# Reading mutations in a nanobody against a cupin domain

The target was a bacterial cupin domain, a member of a family built around a small β-barrel.

Target sequence: MTARHITWTRDQASGRGEFEGAEFGSEVSIIFTRIDRPGEGPELHRHPYSETFIIRRGTVVFSDGISSFEASAGAVVVVPAGVPHRFTSKSEHLEMIDIHASGNFVTEWLDRPTESSQQAERSHAGHDDWPRQRA

The binder was a nanobody, with this starting sequence: QVQLQESGGGLVQPGGSLRLSCAASGFPLSVRVNYWVRQAPEKGLEWVSTISGFDGVTYYKDSVKGRFTVSRDNAKNTLYLQMNSLKPEDAAQYYCATTIFRGPLQTEYRGQGTQVTVSS

Folding the sequences together gives this model.
């Protein structure tokens, strides 16, 4: 067995990163999440696998679209497979590690306008930056 | 094409009020997180206020809480910032913006800004 590594550091400007574990023989994928402004965060979505969040800095609000709760640095939040969720930062400079129990990211967005409306908004100049691939 | 256009800035005396508007096109504001940032001459961009797209929850920087109110009109696709009890330190170029999340990547769309000047 040969160990593999990937380098990610905050020194790379954003403090954000991601990889899919399948590329490295792993059954998990990881997102390094940083959100700088309160109230920002991804819209409601779900995955066919569980997702685990390790809150490293700041305060975040998780919601399933009906109820919500806060989590702060030191907390671990687990969202079971198939459970709708979103999260928003309540603080300036939220950091967390976001672990997907899958070698590849699979995301179903739930509270979006129709997929065609989303795609139309994102197919213009600069629109290759639209969205919403993993969270 | 996503566009944001701010208006409503101007000169006001300390203690006065202004209402900034941000007209959005190319996307519905109601499905996005929308926020106001400002830039004063010797400072970087400072976050001011946020309104969440899906639940309408609002957030404010402590220095403006109680004086500023963010809101939106979904029928006009317009974001507002009502600024009351204005202080000289509120003078800045004000921008409205939205951020799109794509995994760890965040892409910001921001207008050209509108100038707020506070002087006696």
């Amino acid at each position: 067995m040969t160990a593999r590594h990937i380098t990610w550091t905050r020194d790379q400007a954003s403090g954000r990163g991601e990889f899919e574990g399948a590329e490295f023989g792993s059954e998990v994928s990881i997102i390094f999440t940083r959100i700088d402004r309160p109230g920002e965060g991804p819209e409601l979505h779900r995955h066919p696998y569980s997702e685990t969040f390790i809150i490293r800095r700041g305060t975040v609000v998780f919601s399933d679209g009906i109820s919500s709760f806060e989590a702060s640095a030191g907390a671990v939040v687990v969202v079971p497979a198939g459970v709708p969720h979103r999260f928003t930062s309540k603080s300036e400079h939220l950091e967390m590690i976001d672990i997907h129990a899958s070698g590849n990211f699979v995301t179903e967005w739930l509270d979006r306008p129709t997929e065609s409306s989303q795609q139309a908004e994102r197919s213009h100049a600069g629109h290759d930056d639209w969205p919403r691939q993993r969270a | 094409q996503v566009q944001l256009q701010e208006s409503g800035g101007g000169l006001v005396q300390p203690g006065g009020s202004l209402r900034l508007s941000c007209a959005a096109s190319g996307f519905p504001l109601s499905v996005r997180v929308n926020y106001w940032v400002r830039q004063a001459p010797e400072k970087g961009l400072e976050w001011v206020s946020t309104i969440s797209g899906f639940d309408g929850v609002t957030y404010y920087k402590d220095s403006v809480k109680g004086r500023f109110t963010v809101s939106r009109d979904n029928a006009k696709n317009t974001l507002y910032l009502q600024m009351n009890s204005l202080k000289p330190e509120d003078a800045a170029q004000y921008y409205c913006a939205t951020t799109i999340f794509r995994g760890p990547l965040q892409t910001e769309y921001r207008g050209q800004g509108t100038q707020v000047t506070v002087s006696s």

Numbering is sequential along each chain, not by an antibody scheme. The site centered on the target loop from R37 to P42, flanked by strand residues and the tail containing W130. All three of the nanobody's binding loops (CDR1, CDR2 and CDR3) touched it, as did the framework. Every structure and binding change described here was computed, not measured.

Each variant was compared with the parent sequence, the best design up to that point. Residues belong to the binder unless assigned to the target.

## 1. I100Q and P104Y

These CDR3 mutations were predicted to be roughly affinity-neutral, and neither was kept. Q100 lost the isoleucine's packing against target W130. In a shifted pose, Y104 left target R16 and G17, retained target E18 and I31, and reached target F105. Gains and losses may have offset each other.

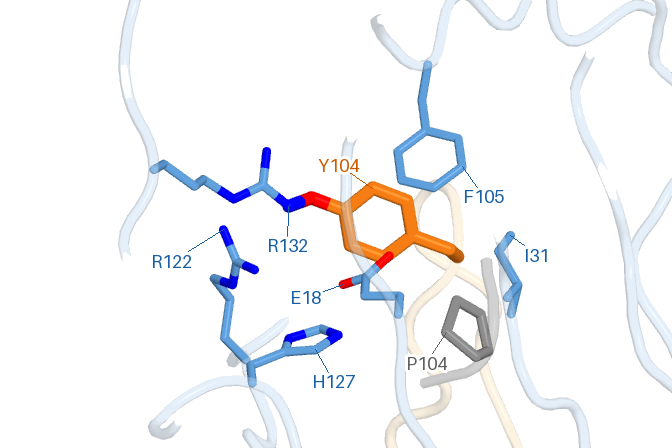
P104Y, with the old binder overlaid on the new pose, the old side chain gray, the new one orange, and target residues including E18, I31 and F105 blue. Throughout, dashed lines are the polar contacts of just the one model drawn; a bond that most other predictions lack is treated as absent in the text.

## 2. S52F and F54E

Under S52F and F54E, the modelled interface became much weaker. Both original CDR2 residues had only grazed target R86, so their contacts did not explain the loss. The variant could not be placed reliably on the target and was dropped.

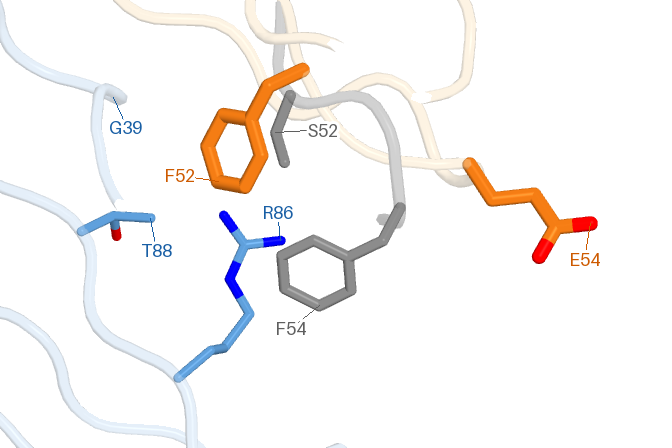
S52F and F54E beside target G39, R86 and T88.

## 3. V33G and F54G

The predicted effect of V33G and F54G was favorable for binding, and both entered the parent sequence. In CDR1, V33 had rested against target E40, whereas G33 only skimmed target G39. Position 54 stayed marginal. The pose shifted, bringing S52 against target G39 and Y59 against target K90. Removing bulk may have let CDR2 settle closer, though neither mutation was tested alone.

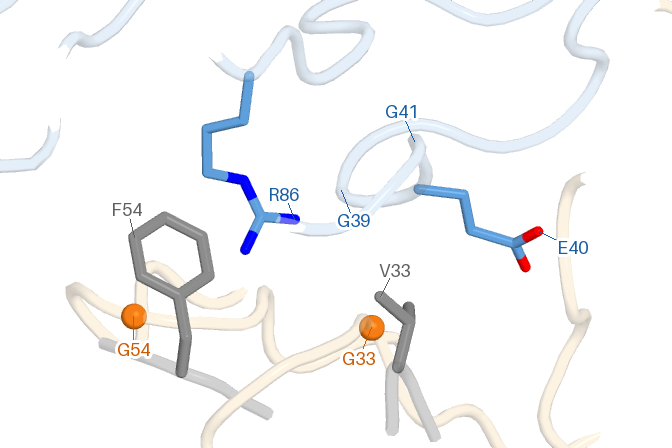
V33G and F54G with target G39, E40, G41 and R86.

## 4. F101E and G103V

Calculations indicated that F101E with G103V strongly disfavored complex formation, so the parent sequence stood. In CDR3, F101 had lain against target I35, E40, G41 and P42, while G103 made little contact. No dependable pose emerged. Replacing the ring with a negative charge near target E40 was a plausible cause, but valine may also have strained the loop.

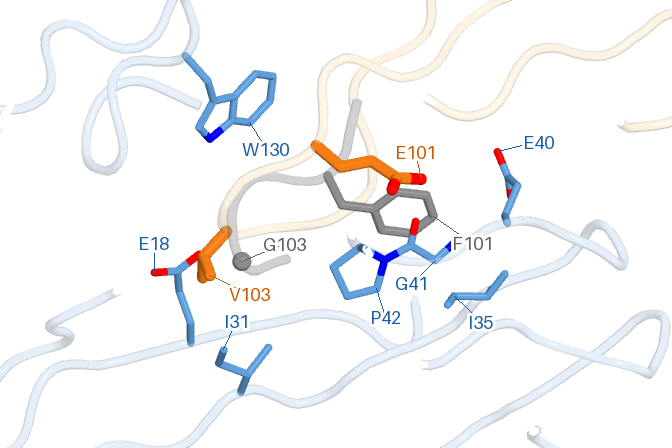
F101E and G103V among target E18, I31, I35, E40, G41 and P42.

## 5. Y59D

Y59D was predicted to be strongly affinity-reducing and was discarded. This CDR2 tyrosine had covered target P38, G39 and K90. Aromatic rings fit well against proline and the exposed backbone of glycine, and a short, charged aspartate probably could not substitute. The variant gave no reliable pose to inspect.

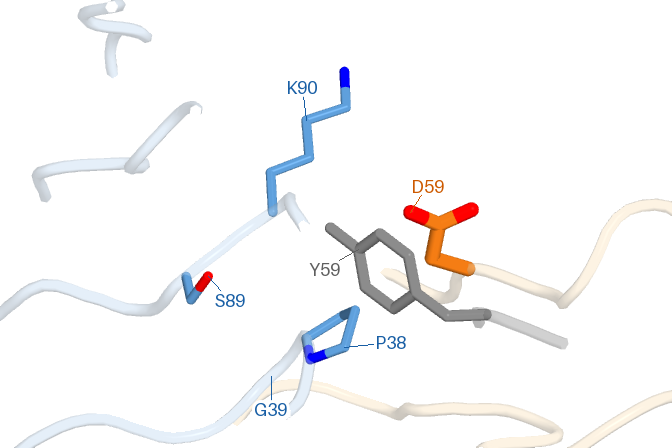
Y59D facing target P38, G39, S89 and K90.

## 6. Y35F and Y59V

With Y35F and Y59V, the computed interface grew far weaker, and neither was retained. F35, in CDR1, still packed against target R37 and E40 but lacked the hydroxyl for a hydrogen bond to that arginine. V59 reached only target P38, and T99 also lost its hydrogen bond to target R37. Either mutation could have loosened the hold on this loop.

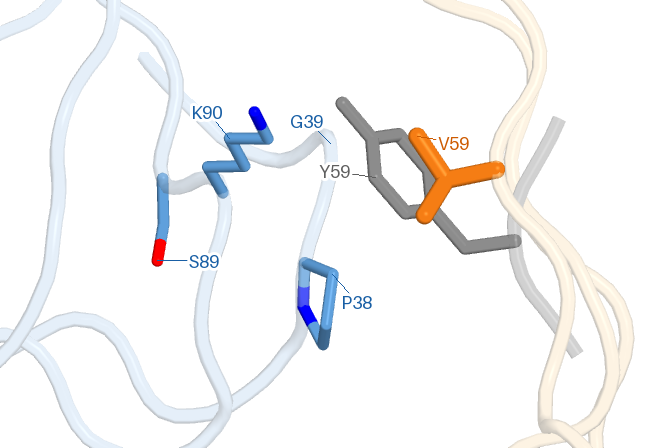
Y59V next to target P38, G39 and K90.

## 7. S52T and Q106E

The expected effect of S52T and Q106E was unfavorable for binding, leaving the parent sequence unchanged. T52 preserved the contact with target G39. In CDR3, Q106 had hydrogen-bonded to target R16 and the backbone of target R34. E106 instead formed salt bridges with target R16 and R134 in a shifted pose. Glutamate lacks glutamine's hydrogen-bond donor, which may explain the lost backbone bond.

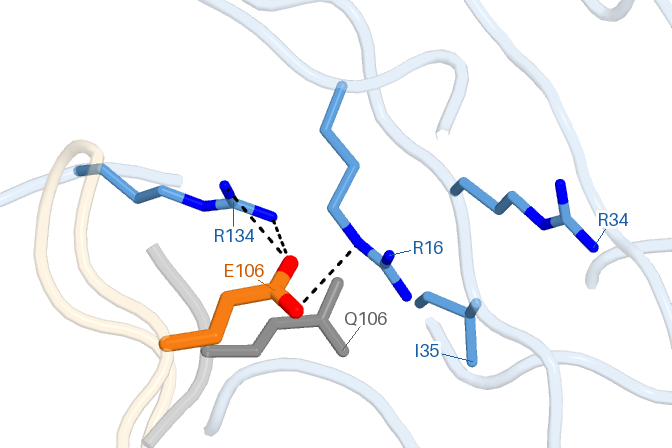
Q106E with target R16, R34 and R134.

## 8. R102L and Q106D

By calculation, R102L with Q106D strongly disfavored association, and both were set aside. CDR3 position 102 had little contact before or after. D106 paired with target R16 but lost the backbone bond to target R34, while T99 released target R37. Again, a salt bridge seemed a poor replacement for the glutamine's bonds, although the leucine may have contributed.

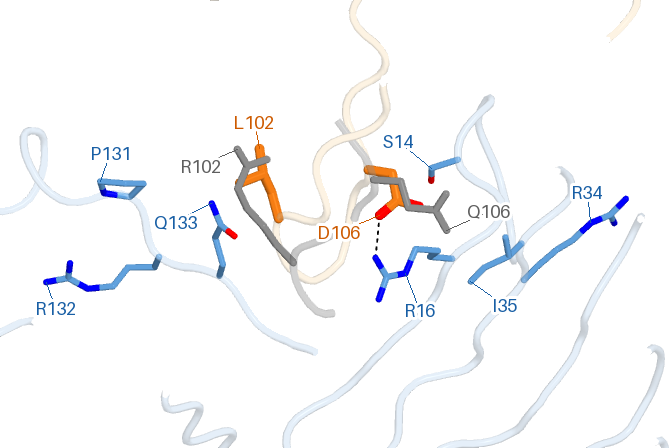
R102L and Q106D near target R16, R34, R132 and Q133.

## 9. V31R

V31R was predicted to be affinity-enhancing and joined the parent sequence. The CDR1 valine had packed against target E43 and D111, with a backbone hydrogen bond to target R86. Arginine instead bonded to the backbone of target D111. As the pose shifted, R102 gained a salt bridge with target E43 and packing against target W109, so part of the benefit was probably indirect.

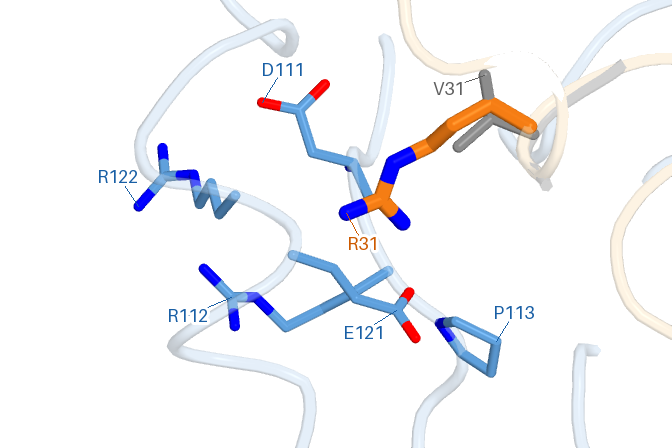
V31R near target D111, R112, P113 and E121, with the old binder overlaid on the new pose.

## 10. I100T

Under I100T, the predicted interface became weaker, so isoleucine stayed. It had packed against target W130, whereas the smaller, more polar threonine found no stable partner. R102 also lost target E43 and W109. Hydrophobic contact with the tryptophan may have steadied CDR3; in variant 1, the accompanying mutation or different parent sequence could have masked its loss.

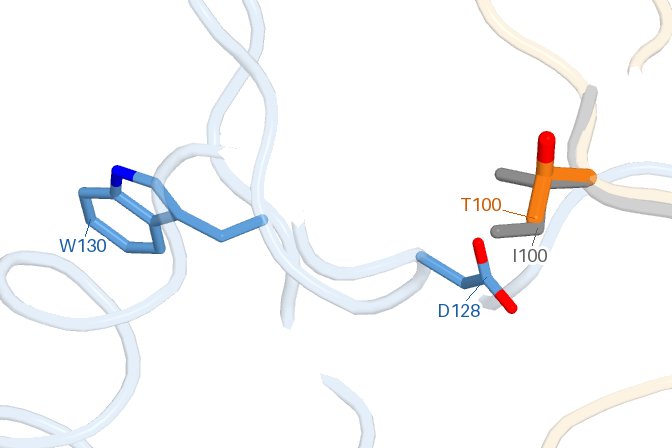
I100T beside target D128 and W130.

## 11. G33R

The computed effect of G33R was highly unfavorable for binding, and glycine remained. Where glycine had hardly touched, arginine hydrogen-bonded along the target loop's backbone and formed a salt bridge with target E43. However, it sat near the like-charged target R86, and R31, T50 and S52 lost contacts as the binder moved. Repulsion and displacement apparently outweighed the new bonds.

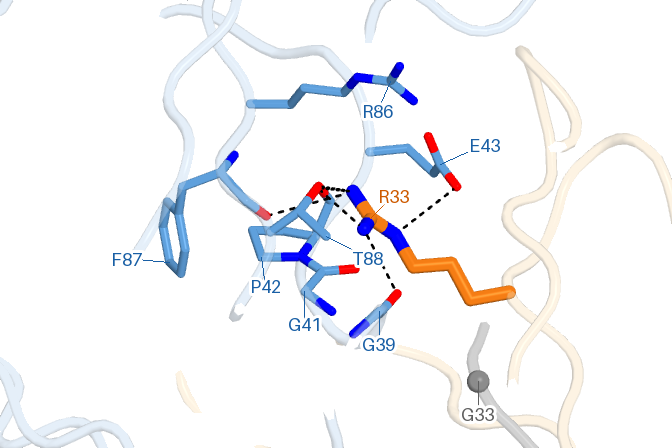
G33R amid target G39, G41, P42, E43 and R86.

## 12. Y59N and R102S

Calculations showed Y59N and R102S strongly disfavoring the complex, and neither was carried forward. N59 held target P38 but lost target G39 and K90. S102 gave up the arginine's salt bridge to target E43, packing against target W109 and hydrogen bond to the backbone of target P131. Both replacements seemed too short to span their sites.

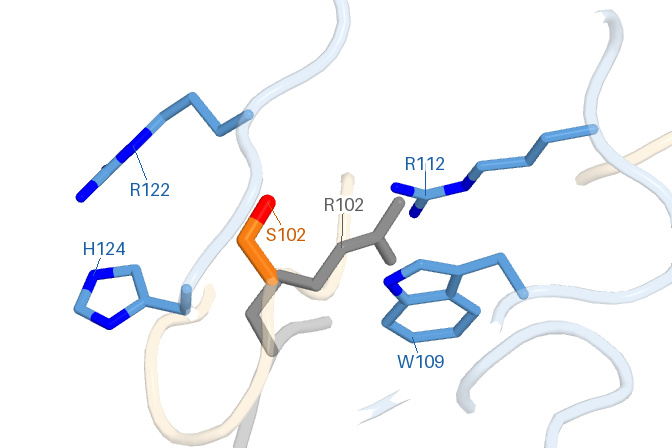
R102S near target W109, R112 and H124, with the old binder overlaid on the new pose.

## 13. R31S and Q106A

This pair was predicted to be sharply affinity-reducing and was rejected. S31 lost the backbone bond to target D111, and A106 could not replace the glutamine's hydrogen bonds to target R16 and R34. I100 also slipped off target W130. Losing polar anchors in both CDR1 and CDR3 probably unsettled the pose.

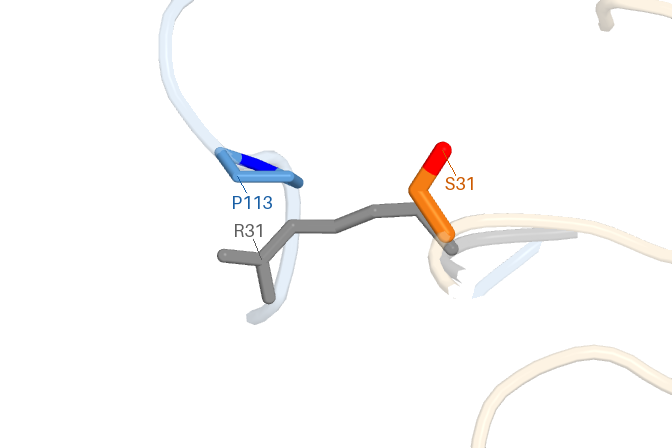
R31S near target P113, with the old binder overlaid on the new pose.

## 14. R32N and T99E

With R32N and T99E, the modelled interface became much weaker, and the parent sequence stood. In CDR1, N32 lost the arginine's salt bridge to target E43 and packing against target W130. In CDR3, E99 replaced a hydrogen bond to target R37 with salt bridges to target R16 and R37, but lay close to target E40. That repulsion, the CDR1 losses, or both could have been responsible.

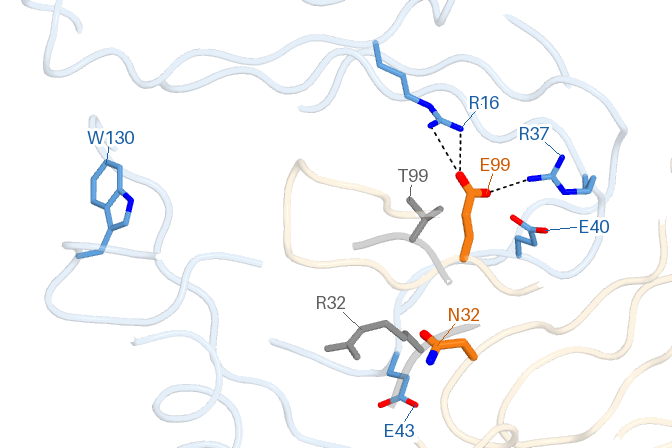
R32N and T99E with target R16, R37, E40, E43 and W130.

## 15. R32F and P104G

The predicted effect of R32F and P104G was favorable for binding, and both were adopted. F32 surrendered the salt bridge but still packed against target E43 and W130, suggesting that bulk mattered more than charge here. G104 exchanged proline's packing for a backbone hydrogen bond to target E18. P28 and R31 also reached target W130, and R31 paired with target E121. The mutations' separate contributions remained unknown.

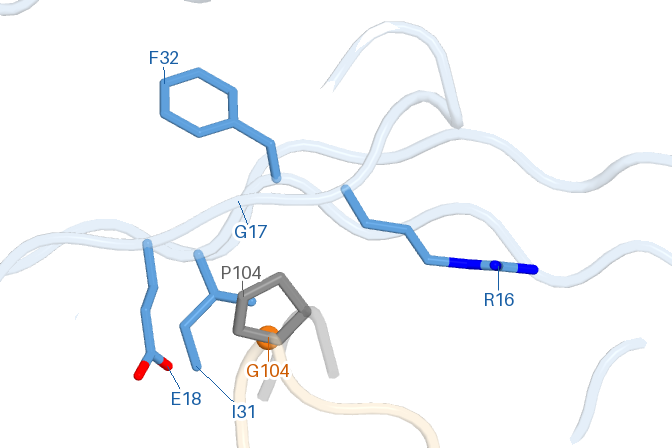
P104G beside target R16, G17, E18 and I31.

## 16. Y59H and G104T

Calculations indicated that Y59H with G104T strongly disfavored complex formation, so neither was kept. H59 retained target P38 and G39 but lost target K90. T104 hydrogen-bonded to target E18 and packed against it and target I31, yet R102 lost target E43 and W109. The smaller ring may have been insufficient, or threonine may have disturbed CDR3.

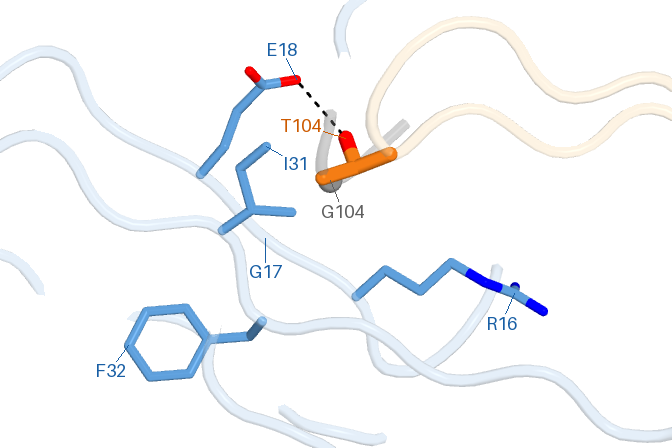
G104T alongside target R16, G17, E18 and I31.

## What the predictions favored

Variant 15 was the best overall, with far better predicted binding than the start. It carried V31R, R32F, V33G, F54G and P104G, and its interface was modelled with confidence.

Final sequence: QVQLQESGGGLVQPGGSLRLSCAASGFPLSRFGNYWVRQAPEKGLEWVSTISGGDGVTYYKDSVKGRFTVSRDNAKNTLYLQMNSLKPEDAAQYYCATTIFRGGLQTEYRGQGTQVTVSS

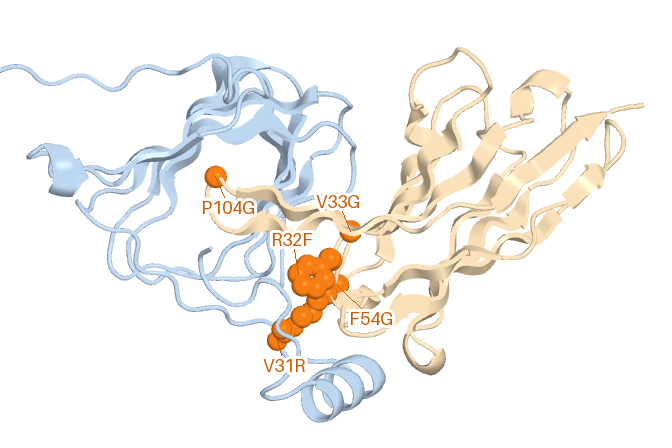
The final complex, with the target pale blue, the binder pale orange and side chains that differ from the start as orange spheres.

The predictions favored aromatic cover for the target's central loop: Y59 over target P38, G39 and K90, F101 against target I35 and E40 to P42, and Y35 at target R37. Every variant that replaced Y59 fared much worse. Nearby, glycine suited position 33 and accompanied a gain at position 54.

Around target W130, the models favored large side chains able to pack, namely R31, F32 and I100. In CDR3 they favored specific polar partners: T99 for target R37, R102 for target E43, the G104 backbone for target E18, and neutral Q106 for target R16 and the backbone of target R34. Several of these preferences rested only on paired mutations.

The predictions argued against arginine at position 33, shortening Y59 or I100, and acidic residues at positions 59, 99, 101 or 106. New salt bridges often accompanied weaker predicted binding, so each added contact is best weighed against what the rest of the interface lost.